Researcher: The target is a Paracoccus protein containing a twin-arginine translocation signal domain.

Its sequence is: MKRRDLMRLAPAALVAGAAPPAGAVGVEETPVMKLFREWQPLHQFVCTSASAGMPDEEWNPLHDRVWDIADRIFATPAQTAQDFIAKVICHTVWGEHGLPDEGQNPSLWAEARALIGGAA

The starting 63-residue minibinder is: GLSKNEAKSRISYYVRELKSKDPKYKNLNDEEIEELAKEIYIDAAPYGVTLEEVRRLVKGYLQ

In silico complex, binder last:
């Protein structure tokens, strides 16, 4: 079931479901948002039909770079709720993929807890 | 309608999701990596992804 769903995620999300954040606002230059501004356009080119037909030797390094930027985003402490939202987008591609739960990624949710007010 | 490159991208997300889900995926040996690659390949082949490409994606994102 889960493996079959991997390839059958809705193609329509490619066309309409990945609306860029309306507030792709560069006013706050946090480290996470700087990285997210690099990640978003590269991911949108590399991981959609926009790169269809690109030869492997050109595509593979770009795909590696998408993940290099994402890993830097994940490793960089979120300073704002916007930063955490960017991490969620990188994990899920606007909801196309699952977000890890607390047992799978406890540090992500500890970060969320700290940002929303710290109370357990 | 997925393109080959879209399928490859989804494989990378799936493999990284497995690694985050269960610590056993952090330390797979070569035989276990090969078996996972063959399982993914069954689903990826209709989109033009070769087994060798699946092997590279699995190995690259688990190691």
């Amino acid at each position: 079931m889960k493996r079959r769903d991997l390839m059958r995620l809705a193609p329509a999300a490619l066309v309409a479901g990945a609306a860029p954040p309306a507030g792709a606002v560069g006013v706050e230059e946090t480290p996470v948002m700087k990285l997210f501004r690099e990640w978003q356009p590269l991911h949108q080119f590399v991981c959609t039909s926009a790169s269809a037909g690109m030869p492997d030797e050109e595509w593979n390094p770009l795909h590696d770079r998408v993940w290099d930027i994402a890993d830097r985003i994940f490793a960089t402490p979120a300073q704002t709720a916007q930063d955490f939202i960017a991490k969620v987008i990188c994990h899920t591609v606007w909801g196309e993929h699952g977000l890890p739960d607390e047992g799978q990624n406890p540090s992500l949710w500890a970060e969320a807890r700290a940002l929303i007010g710290g109370a357990a | 309608g997925l393109s080959k490159n879209e399928a490859k991208s989804r494989i990378s997300y799936y493999v990284r999701e497995l690694k985050s889900k269960d610590p056993k995926y952090k330390n797979l040996n070569d035989e276990e990596i090969e078996e996972l690659a063959k399982e993914i390949y069954i689903d990826a082949a209709p989109y033009g992804v070769t087994l060798e490409e699946v092997r590279r994606l699995v190995k690259g994102y688990l190691q």

Where does it sit?

Modeller: Its first helix lies along target W59, H63 and W67, reaching the loops around target S51 and H97. All structures and binding outcomes here are computed, and none is measured.

Researcher: Binder K8 forms a salt bridge with target D56, hydrogen-bonds to N60 and touches W59. Does K8L raise, lower or preserve predicted binding?

Modeller: It lowers it. Leucine keeps only target W59, probably losing out because it cannot replace lysine's polar interactions. The start remains the incumbent, our best design so far.

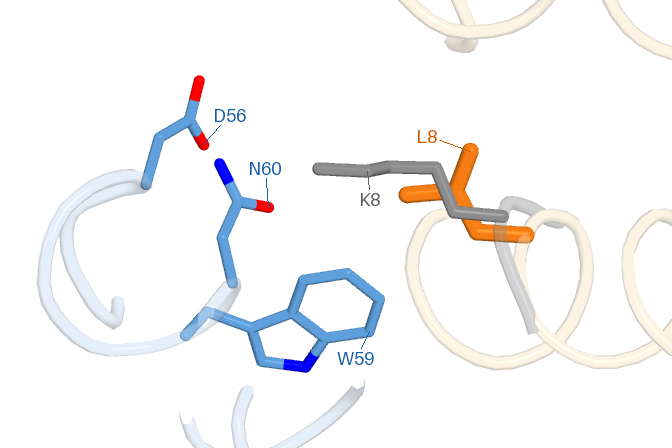
Binder K8L beside target D56, W59 and N60, with the old side chain gray, the new orange and target residues blue. These views use one predicted model apiece and draw its polar contacts as dashes; only those that persist from model to model count as bonds in the text.

Researcher: Binder Y13 touches target W67, V93 and H97 and hydrogen-bonds to C90's backbone; binder K26 has no steady partner. Is Y13S with K26R a help, a hindrance or neither?

Modeller: A large predicted help, making this mutant the incumbent. Binder S13 and E17 both hydrogen-bond to target H97, while the binder's loop residue R26 grazes target Q104. Serine may let the helix settle differently, but neither substitution is isolated.

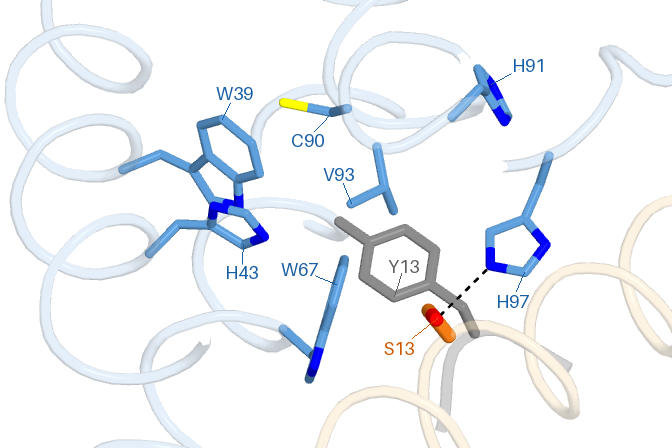
Binder Y13S among target W67, C90, V93 and H97.

Researcher: Binder E6 meets target T48 and S49; binder R10 touches target M7 and L9 and pairs with E96. Suppose E6D and R10E are present. Is the binder poorer?

Modeller: Yes, far poorer in prediction, with no reliable placement. Shortening position 6 may break its hydrogen bond to target S49's backbone, and the charge reversal may repel target E96.

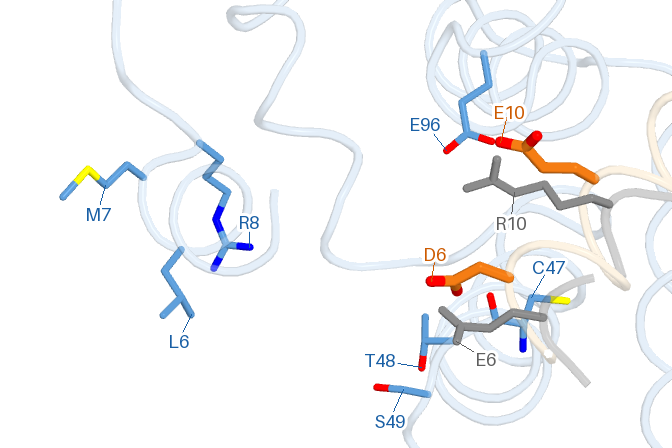
Binder E6D and R10E near target M7, T48, S49 and E96.

Researcher: Binder N5 hydrogen-bonds to the target backbone at S51 and M54 and touches W59; binder S20 skims target P100 and Q104. What do N5M and S20N do to binding?

Modeller: They lower predicted binding sharply. Binder M5 rests on target D56 and W59, and binder N20 bonds to target H91. Methionine cannot reproduce asparagine's hydrogen bonds, a plausible cause, though either substitution could contribute.

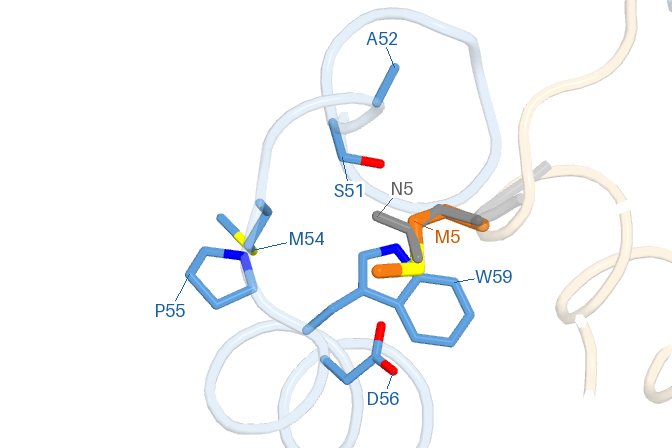
Binder N5M beside target S51, M54, D56 and W59.

Researcher: Binder R16 lies against target W67 and forms a salt bridge with D71. What is your verdict on R16F?

Modeller: A predicted hindrance. The ring reaches target W67, D71 and F74, but that packing apparently cannot repay the lost salt bridge here. Binder R10 also loses its pairing with target E96.

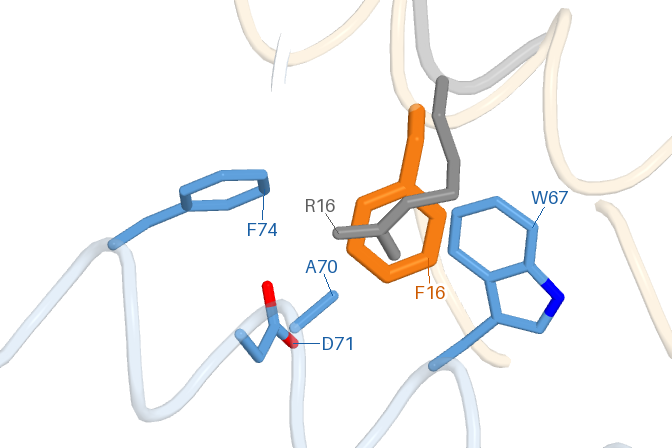
Binder R16F beside target W67, D71 and F74.

Researcher: Binder N5 holds the target's S51 loop, while binder E53, in helix 3, sits near the like-charged target D56. Would N5L with E53R make a poorer binder?

Modeller: Yes, a far poorer one is predicted, without a dependable pose. Relieving repulsion sounds useful, so I suspect the loss of asparagine's hydrogen bonds, though the effects cannot be separated.

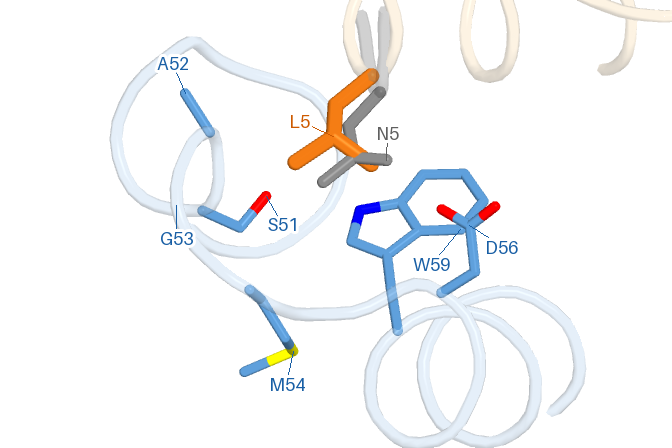
Binder N5L near target S51, M54 and W59.

Researcher: Binder S20 brushes target P100 and Q104, and binder L57, in helix 3, brushes target H63. Do S20N and L57E raise, lower or preserve binding?

Modeller: They greatly lower modelled binding. Both new side chains only graze the target, and binder S12 loses its hydrogen bond to target H63. A charge replacing leucine might disturb the binder's own helix packing.

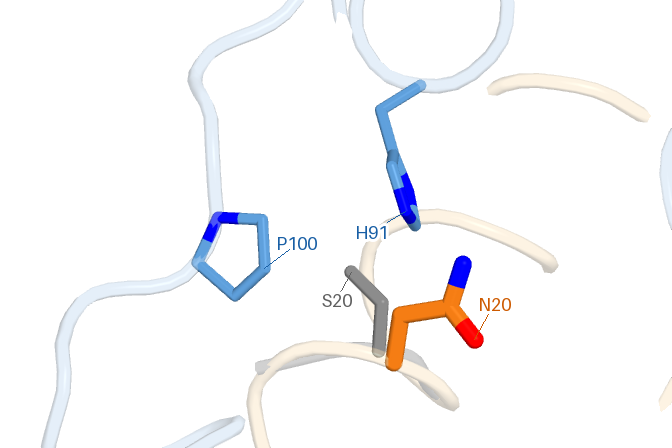
Binder S20N near target H91 and P100.

Researcher: Binder S12 bonds to target H63; binder E17 pairs with target R4 and bonds to H97 and G98's backbone. Do S12N and E17H help, hinder or neither?

Modeller: They hinder predicted binding severely. Binder N12 still touches target H63, and binder H17 touches target H97, but those polar links vanish, which probably explains the drop.

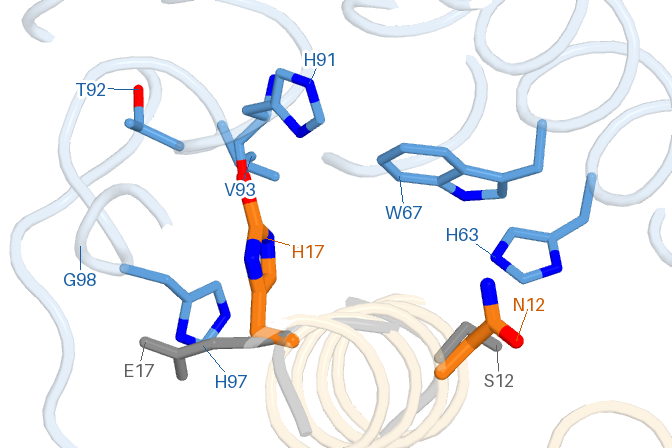
Binder S12N and E17H among target H63, H97 and G98.

Researcher: Binder Y61, in helix 3, leans on target H63 and W67. Suppose we have Y61H. Is binding poorer?

Modeller: No, it is predicted to be better, and this mutant becomes the incumbent. Histidine keeps target W67, and binder R26 gains a hydrogen bond to target Q104's backbone. Other contacts disappear, so the reason is unclear.

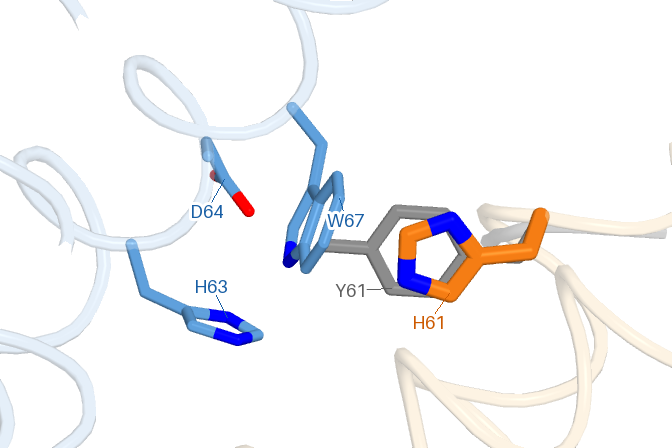
Binder Y61H beside target H63, D64 and W67.

Researcher: Binder N5 bonds to target S51 and M54, and binder E17 to target H97 and G98. Which way, if any, do N5L and E17Y move binding?

Modeller: Predicted binding falls. Leucine sits against target M54 and W59, tyrosine against target H97 and G98. Both trade hydrogen bonds for packing, seemingly a poor exchange beside these loops.

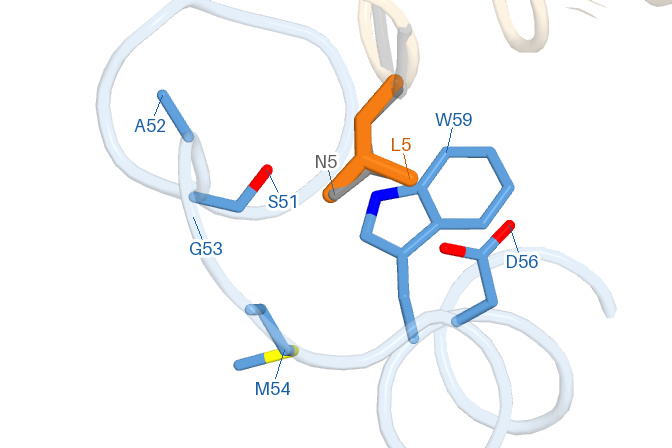
Binder N5L beside target S51, M54 and W59.

Researcher: Binder R10 now bonds to target L9's backbone, and binder S13 to target H97. Your verdict on R10L with S13Y?

Modeller: A hindrance, by prediction. Tyrosine bonds to target H43 and touches W67, V93 and H97, but leucine scarcely reaches the target. The pose shifts, and binder L2 and Y14 lose target M7 and L6. Arginine may have helped hold that stretch.

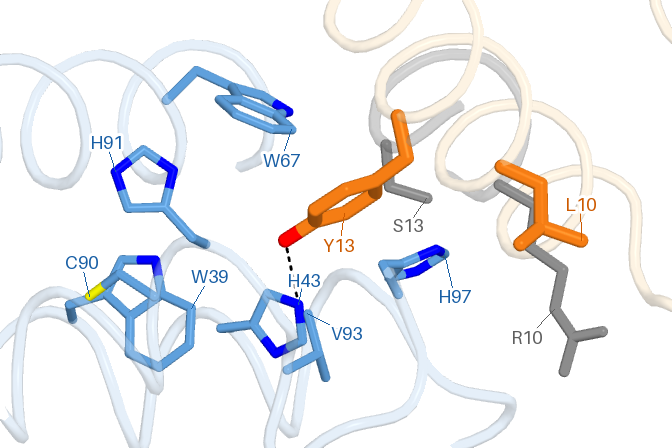
Binder R10L and S13Y with target H43, W67, V93 and H97.

Researcher: Binder N5 grips the target's S51 loop, and binder S9 rests on target C47. With N5T and S9Q, would the binder be poorer?

Modeller: Yes, far poorer as modelled, with no trustworthy pose. Threonine may not reach the loop's backbone, and glutamine may crowd target C47.

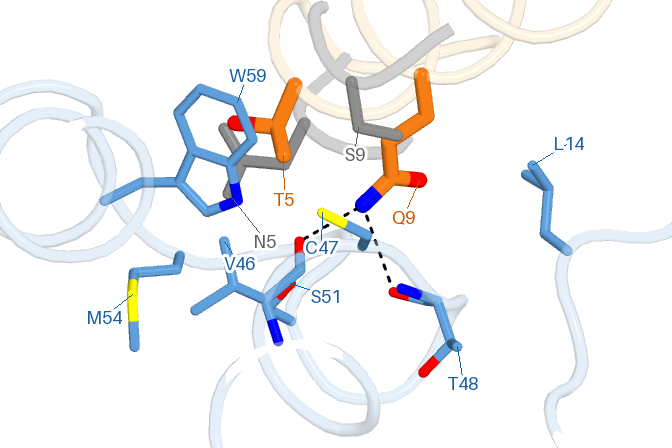
Binder N5T and S9Q near target C47, S51, M54 and W59.

Researcher: With binder H61 in place, R16 still meets target W67 and D71. Does R16F raise, lower or preserve binding here?

Modeller: It lowers computed binding. Phenylalanine contacts target W67, F74 and H91, but binder S13 and E17 loosen their hold on target H97, and binder K8 loses its bridge to target D56. Those losses may outweigh the packing.

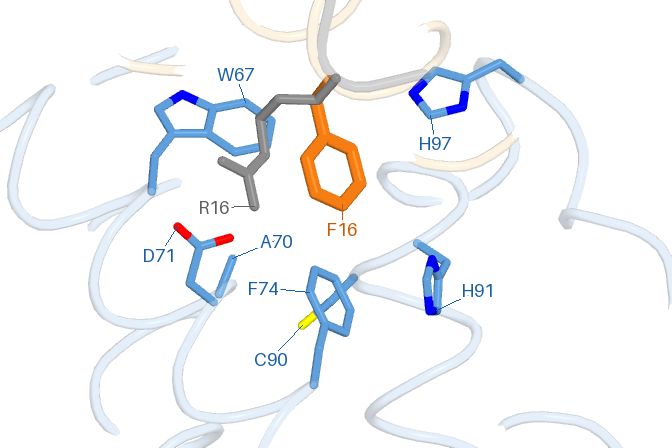
Binder R16F among target W67, D71, F74 and H91.

Researcher: Binder S9 touches target C47. Is S9A a help, a hindrance or neither?

Modeller: Neither, really: predicted binding is about the same, so the incumbent stays. Alanine also touches target C47, suggesting the hydroxyl is dispensable.

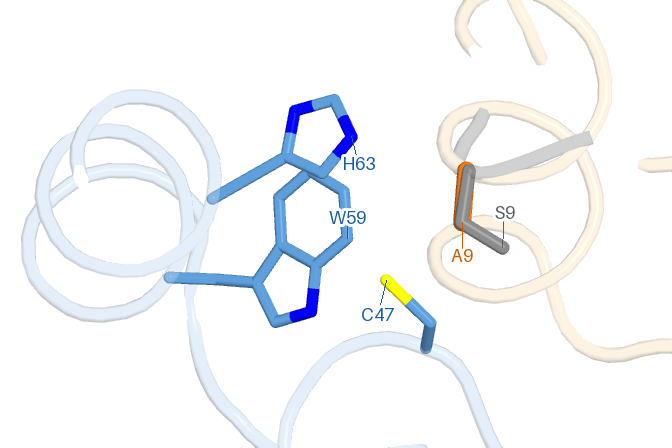
Binder S9A beside target C47, W59 and H63.

Researcher: Binder L2, in the opening loop, touches target M7, and binder E6 holds target T48 and S49. Suppose L2F and E6P are present. Does binding suffer?

Modeller: Yes, predicted binding is far poorer, and no convincing pose emerges. Proline removes glutamate's hydrogen-bonding side chain and may distort helix 1; phenylalanine's share is unknown.

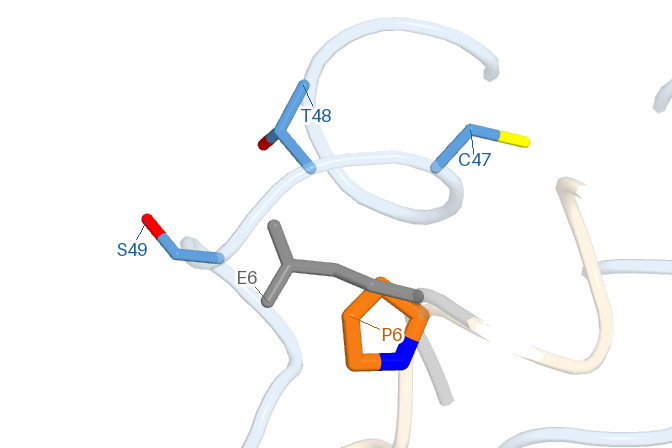
Binder E6P, laid onto the incumbent's pose, beside target C47, T48 and S49.

Researcher: Binder S13 bonds to target H97, and binder R16 meets target W67 and D71. Do S13Y and R16F together raise, lower or preserve binding?

Modeller: They raise predicted binding, giving a new incumbent. Tyrosine bonds to target H43 and touches W67, V93 and H97; phenylalanine lies against target W67, F74 and H91. About a helical turn apart, the rings probably fill this aromatic patch together, which could explain why R16F loses when binder position 13 is serine.

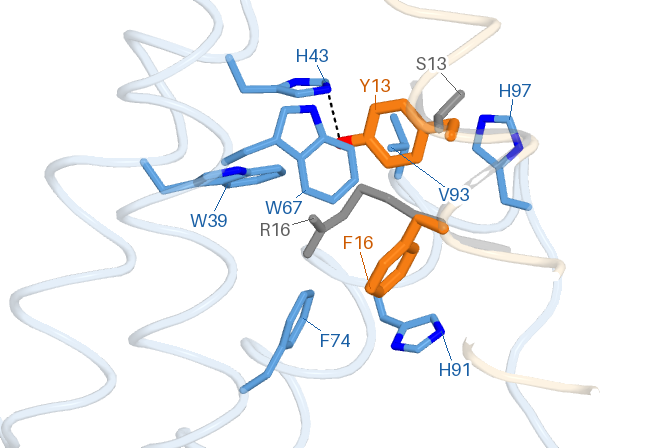
Binder S13Y and R16F among target H43, W67, F74, H91 and H97.

Researcher: Which design is best overall?

Modeller: That mutant, with a confidently modelled interface and far better predicted binding than the start. It carries R16F, K26R and Y61H, with position 13 back to tyrosine.

Its sequence is: GLSKNEAKSRISYYVFELKSKDPKYRNLNDEEIEELAKEIYIDAAPYGVTLEEVRRLVKGHLQ

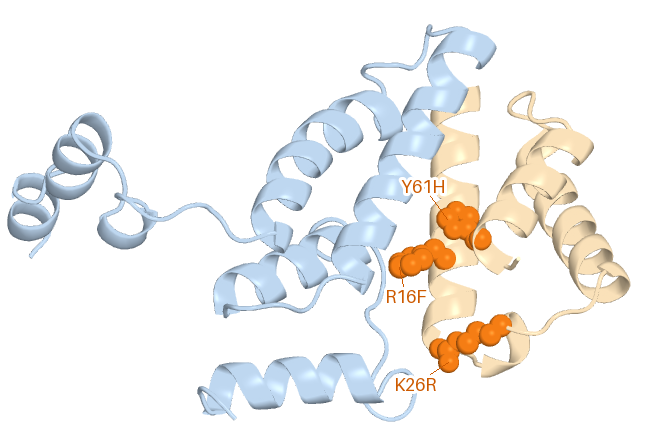
The final complex, with the target pale blue, the binder pale orange and side chains differing from the start as orange spheres.

Researcher: What does this target want from a binder?

Modeller: The predictions favor a first helix with an aromatic centre and polar anchors on either side. Binder Y13 and F16 together cover the patch around target W67, joined by binder H61. Binder N5, E6 and E17 hydrogen-bond to target loop backbones, binder K8 bonds to target N60, and binder K21 and R26 reach target Q104. Binder position 9 suits a small residue, serine or alanine.

They disfavor leucine at binder position 8, and phenylalanine at 16 beside serine at 13. Replacing binder N5, E6, R10 or E17 also looks risky, although that evidence comes only from paired substitutions.